# A minibinder for a group II intron maturase domain

The binder covers a mostly helical surface of its target, the group II intron maturase-specific domain-containing protein from Bacteroidota. Aromatic and other nonpolar side chains lie in the middle of this surface, with positively charged lysines and arginines around them. All structures here are computed, as is every verdict on whether a mutation strengthens, weakens or preserves binding; nothing is measured.

Target sequence, possibly one domain of the protein: MSRKSKKGILSDLGKMNIHKKTRCTLQDLAMMLNSKIRGWINYYGKIKRKALKPVFYYLHHRIIKWILNRYKRFKRSRVLAVKWLRRITKEYPNMFYHWALGYQLT

Starting binder, 82 residues: MDEILFQFIKSLIDEFDDDQKSFLKSQLLKNQKKLKKAFKEFFSFFPDLSYYEEAFFDLLDDNSDDDDDDDDEFIQELLPII

The binder meets the target mainly through helices 1 and 4. Each round mutates the best design so far, called the baseline, and is compared with it.

## 1. F8M

The F8M variant is predicted to bind less strongly than the baseline. Binder Phe8, in helix 1, rests against target Pro54 and Tyr57. With methionine there, the complex cannot be modelled reliably, so the new contacts are unknown. A flat, rigid ring probably fits these two cyclic side chains better than a flexible chain does. Phe8 stays.

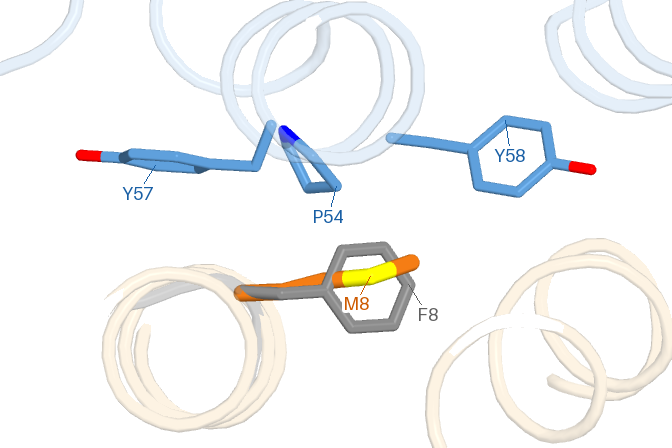
F8M near target Pro54, Tyr57 and Tyr58, with the old side chain in gray, the new one in orange and target residues in blue. Only one of the repeated predictions is pictured each time, with dashes for its possible hydrogen bonds; only those that persist from model to model count as bonds in the text.

## 2. D14E

D14E leaves the binder no more or less sticky toward the target in the prediction. Binder Asp14, in helix 1, has no consistent partner, and the longer glutamate only grazes target Lys50 and Lys53. The charges are complementary, but so light a touch seems to add little. The mutation is not kept.

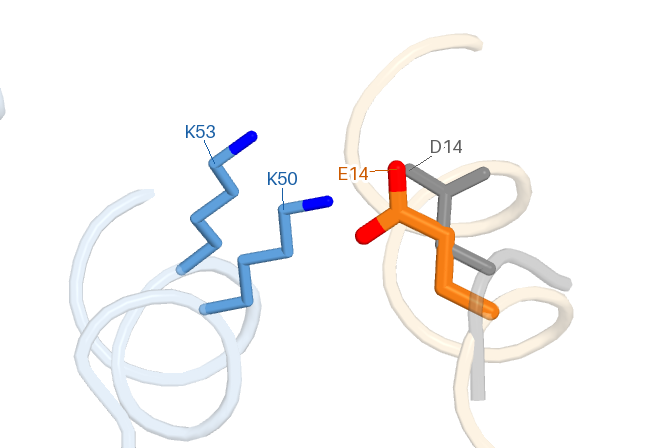
D14E near target Lys50 and Lys53.

## 3. L59N

With L59N, the binder's predicted affinity falls sharply. Binder Leu59, in helix 4, lies against target Tyr58 and His61, whereas the asparagine variant has no dependable placement on the target. A polar amide is likely a poor substitute for hydrocarbon against these rings, since burying it costs hydrogen bonds to water. Leu59 stays.

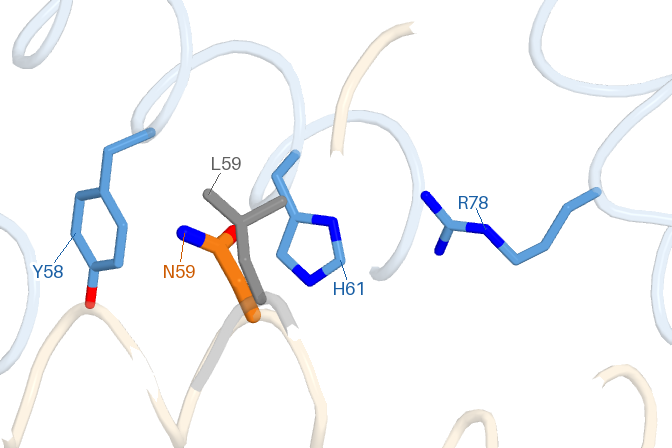
L59N near target Tyr58, His61 and Arg78.

## 4. Y51I

The Y51I variant is predicted to bind more strongly than the baseline. Binder Tyr51, in helix 4, touches target Arg3, Lys6 and Lys7. Isoleucine keeps the lysine contacts and gives up the arginine, while binder Asp58 gains a hydrogen bond to target His61. The smaller side chain may let the helix settle more favorably. Y51I enters the baseline.

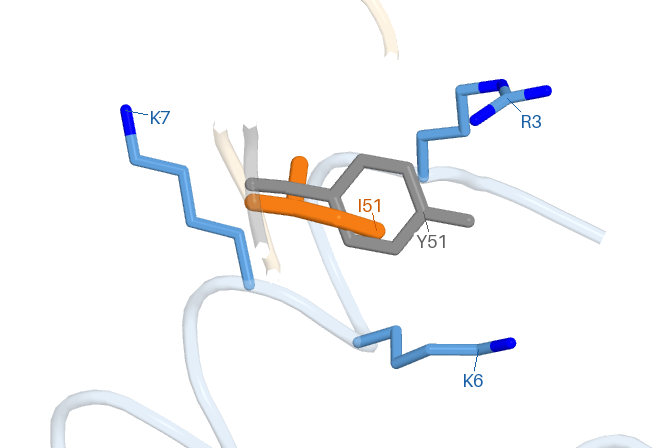
Y51I near target Arg3, Lys6 and Lys7.

## 5. D58E

D58E makes the binder about as sticky as before, according to the calculation. Binder Asp58, in helix 4, hydrogen-bonds to target Tyr58 and His61 and forms salt bridges with target Arg62 and Lys65. Glutamate keeps the bridges and the tyrosine bond, but trades the histidine bond for packing against His61 and Arg62. Binder Ile4 also picks up target Tyr57. Either acid appears to suit this basic spot, and the baseline is unchanged.

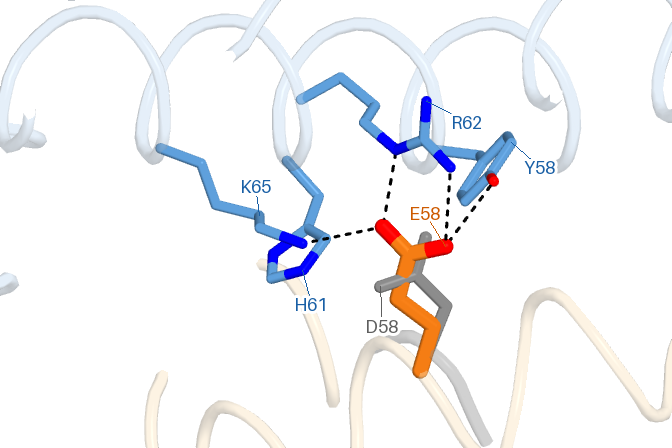
D58E near target Tyr58, His61, Arg62 and Lys65.

## 6. L59I

With L59I, the computed affinity rises. Isoleucine at binder position 59 meets the same target residues as leucine, Tyr58 and His61, so the contacts alone do not explain the gain. Taken with round 3, the result suggests a site that prefers a hydrophobic side chain and is sensitive to its shape. L59I is carried forward.

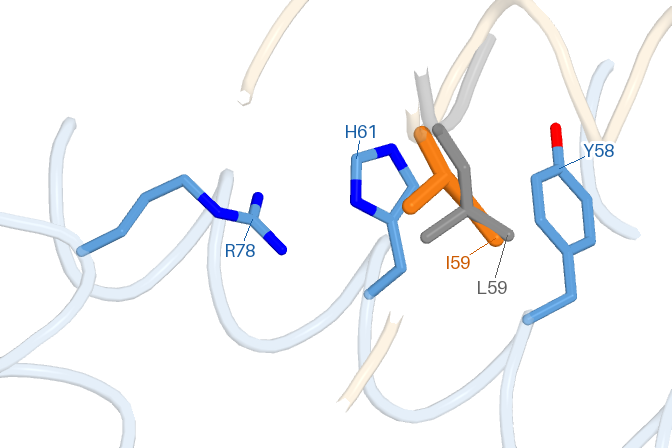
L59I near target Tyr58, His61 and Arg78.

## 7. D14E

On the updated baseline, the D14E variant is predicted to bind about as strongly as its parent. Binder Asp14 has no regular contact, while glutamate now forms a salt bridge with target Lys53. Binder Asp48 gains another with target Arg3. Such pairs at the edge of an interface may earn little because water competes for both charges. Asp14 stays.

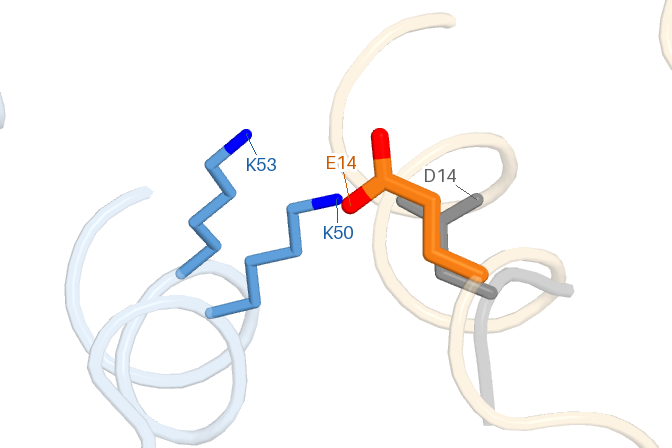
D14E beside target Lys50 and Lys53.

## 8. Q7D, E15N, A55T and D58N

Together, Q7D, E15N, A55T and D58N render the binder far less sticky in the prediction. In the baseline's helix 1, Gln7 touches target Tyr57 and Glu15 pairs with target Lys6. In helix 4, Ala55 sits against target Tyr58, and Asp58 bonds to target Tyr58, His61 and Arg62.

The variant yields no trustworthy model of the complex. Neutralizing two acids that face positive charges could be costly, as could crowding at position 55, but no single mutation can be blamed. None is kept.

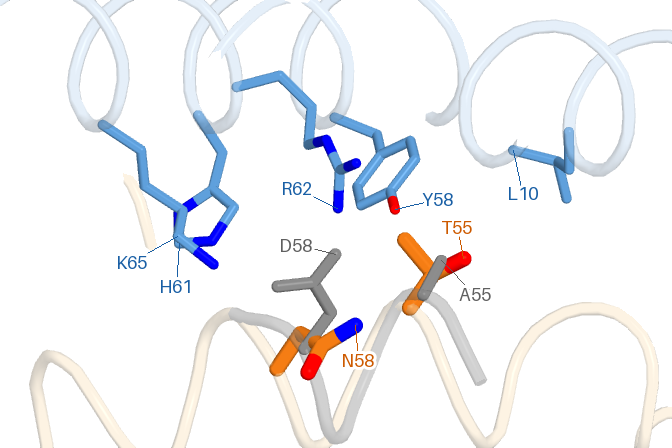
D58N and A55T near target Leu10, Tyr58, His61, Arg62 and Lys65.

## 9. F8Y

With F8Y, predicted affinity drops steeply. Tyrosine at binder position 8 still lies against target Pro54 and Tyr57, as phenylalanine does. Elsewhere, the hydrogen bond to target His61 passes from binder Asp58 to Asp62. These small shifts hardly account for the loss, though the added hydroxyl may be hard to accommodate in a snug nonpolar site. Phe8 stays.

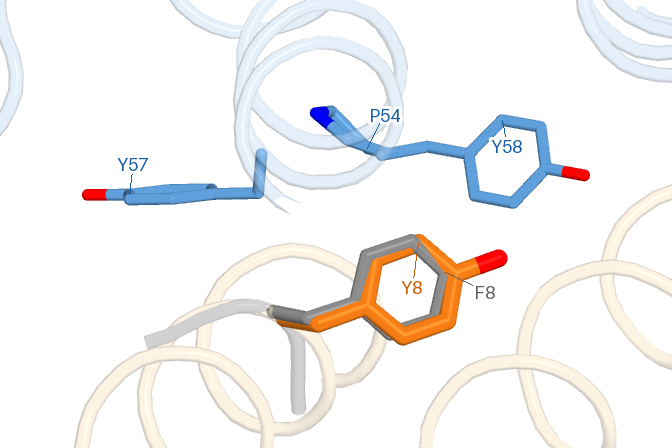
F8Y near target Pro54, Tyr57 and Tyr58.

## 10. E15Q, Q32P, D58E and F74Q

The variant carrying E15Q, Q32P, D58E and F74Q is expected to bind more strongly than the baseline. Binder position 15 gives up its salt bridge with target Lys6, and the glutamine instead leans on target Lys50 and hydrogen-bonds to its backbone. Binder Glu58 keeps the bonds to target Tyr58 and Arg62, adds a salt bridge with Lys65, and touches His61 without hydrogen-bonding to it. Binder positions 32, in a loop, and 74, in helix 5, have no lasting target contact before or after.

Elsewhere, binder Asp62 gains a hydrogen bond to target His61, binder Asn63 gains one to target Arg78, and binder Tyr52 loses touch with target Lys6. D58E alone made little difference on an earlier baseline, and the credit here cannot be divided. All four mutations are carried forward.

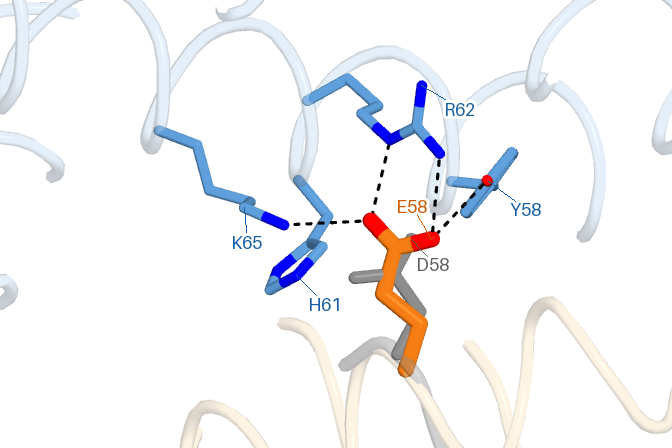
D58E beside target Tyr58, His61, Arg62 and Lys65.

## 11. F8D

F8D renders the binder much less sticky in the calculation. The ring of binder Phe8 covers target Pro54 and Tyr57, and without it no reliable bound arrangement emerges. Aspartate is short and charged, so it would presumably leave a gap and place a charge against a largely nonpolar surface. Phe8 stays.

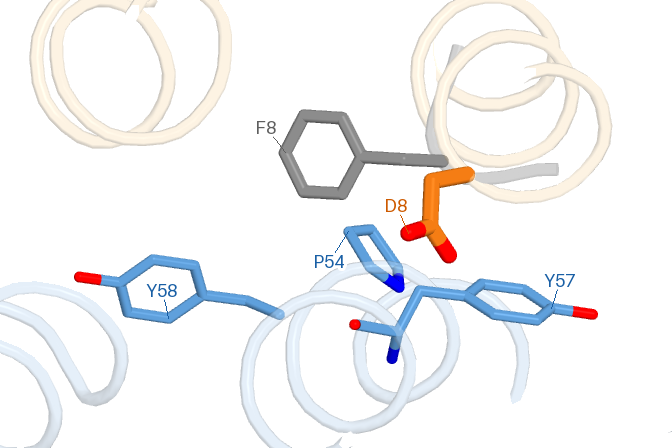
F8D, with the variant laid onto the earlier design's pose, near target Pro54, Tyr57 and Tyr58.

## 12. D62E

With D62E, modelled affinity falls. Binder Asp62, in helix 4, hydrogen-bonds to target His61 and forms a salt bridge with target Lys65. Glutamate still touches both but loses those bonds, pairing with target Arg78 instead. Binder Tyr52 and Glu58 gain hydrogen bonds to target Lys6 and His61 respectively, while binder Gln15 stops leaning on target Lys50. The shorter acid seems to place its charge better, and Asp62 stays.

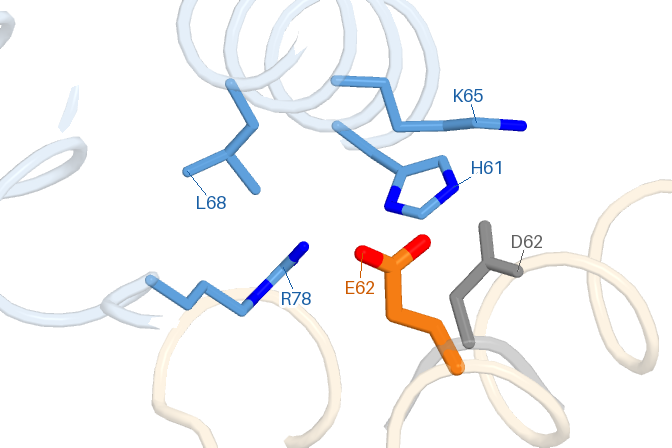
D62E near target His61, Lys65, Leu68 and Arg78.

## 13. E58R

The E58R variant is predicted to bind far less strongly than the baseline. Arginine at binder position 58 keeps the hydrogen bond to target Tyr58, but loses the salt bridges with target Arg62 and Lys65 and brings a positive charge close to Arg62. Repulsion in place of attraction is the likely cause. Farther off, binder Asp2 loses its packing against target Arg78, and binder Asp14 replaces Gln15 as the hydrogen-bond partner of target Lys50. Glu58 stays.

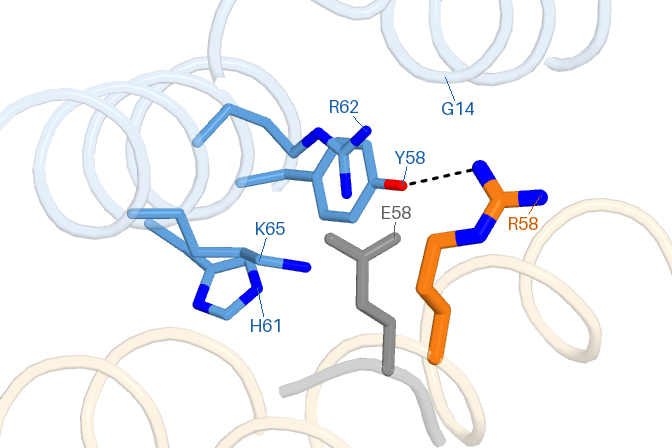
E58R near target Gly14, Tyr58, His61, Arg62 and Lys65.

## 14. Y52F

Y52F makes the binder less sticky in the prediction. Binder Tyr52, in helix 4, rests against target Leu10 and Pro54, and so does phenylalanine. However, binder Gln15 loses its hold on target Lys50, and binder Asp2 no longer lies against target Arg78. The hydroxyl has no hydrogen bond to the target in this baseline, so its contribution may be indirect. Tyr52 stays.

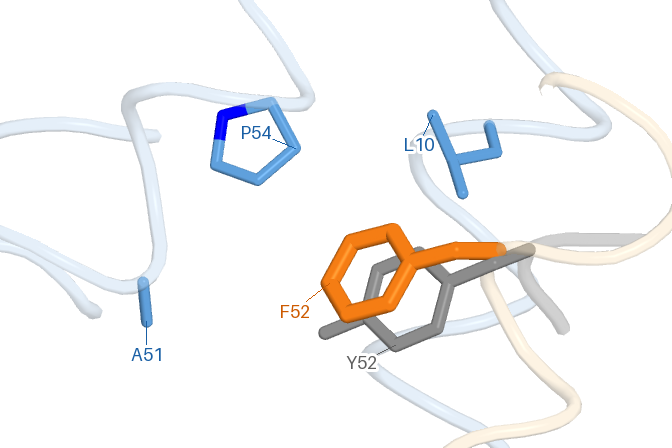
Y52F near target Leu10, Ala51 and Pro54.

## 15. D14E

With D14E on the current baseline, predicted affinity holds roughly steady. Binder Asp14 just brushes target Lys50, whereas glutamate forms a salt bridge with target Lys53. Neighboring binder Gln15 loses its hydrogen bond to the backbone of target Lys50, which may offset any benefit. The mutation is not kept.

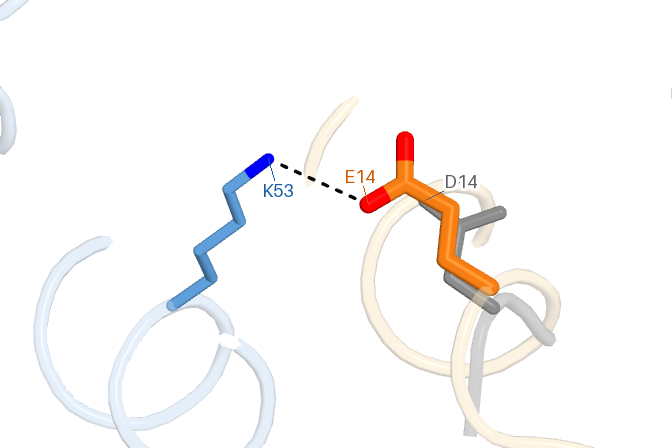
D14E near target Lys53.

## 16. Q7N, L12I, I51Q and F57L

The variant carrying Q7N, L12I, I51Q and F57L is predicted to bind less strongly than the baseline. In helix 1, binder positions 7 and 12 keep their respective contacts with target Tyr57 and Pro54. In helix 4, binder Ile51 by now only skims target Leu10, and glutamine likewise skims target Gly8 and Leu10. Binder position 57 has no consistent target contact in either form.

Binder Phe8 gains contact with target Tyr58, but packing is lost between binder Gln15, Tyr52 and Glu58 and target Lys50, Pro54 and His61 respectively. This suggests a looser fit, though it cannot be traced to one mutation. None is kept.

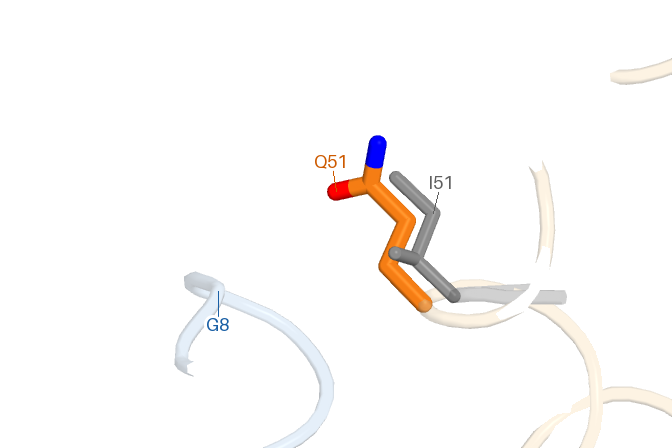
I51Q near target Gly8.

## The resulting design

The best design is the baseline from round 10, carrying E15Q, Q32P, Y51I, D58E, L59I and F74Q. It is predicted to bind far more strongly than the starting binder, and its interface is modelled with confidence.

Its sequence: MDEILFQFIKSLIDQFDDDQKSFLKSQLLKNPKKLKKAFKEFFSFFPDLSIYEEAFFEILDDNSDDDDDDDDEQIQELLPII

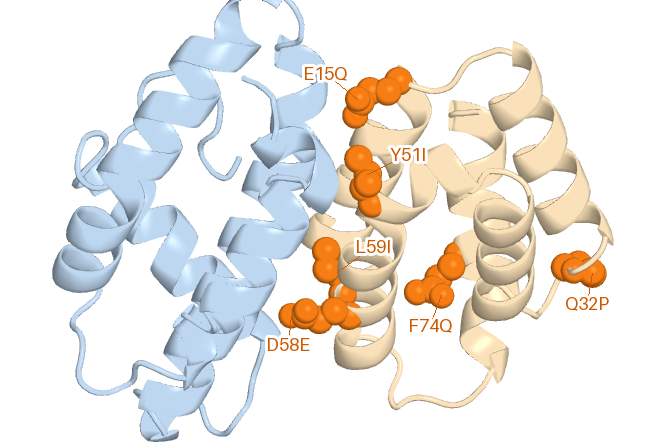
The whole final complex, with the target in pale blue, the binder in pale orange and the side chains that differ from the start as orange spheres.

## What this target wants from a binder

The predictions favor a nonpolar center over target Pro54, Tyr57, Tyr58 and His61. Binder position 8 does best with phenylalanine, ahead of methionine and far ahead of tyrosine or aspartate. Position 59 prefers isoleucine to leucine and fares badly with asparagine. Tyrosine is favored over phenylalanine at 52, and isoleucine over tyrosine at the more peripheral 51. Binder Ile4, Gln7, Ser11, Leu12 and Ala55 complete this surface, though none is tested alone.

Beside that center, the predictions favor acids facing target Arg62 and Lys65: aspartate or glutamate at binder position 58, and the shorter aspartate at 62. At the edges, binder Gln15 bonds to target Lys50, Asp2 and Asn63 to target Arg78, and Glu3 to target Arg86, but their individual worth is unknown. An extra salt bridge from binder position 14 brings no clear predicted gain. The changes most to avoid are a polar group at binder position 8 or 59 and a positive charge at 58.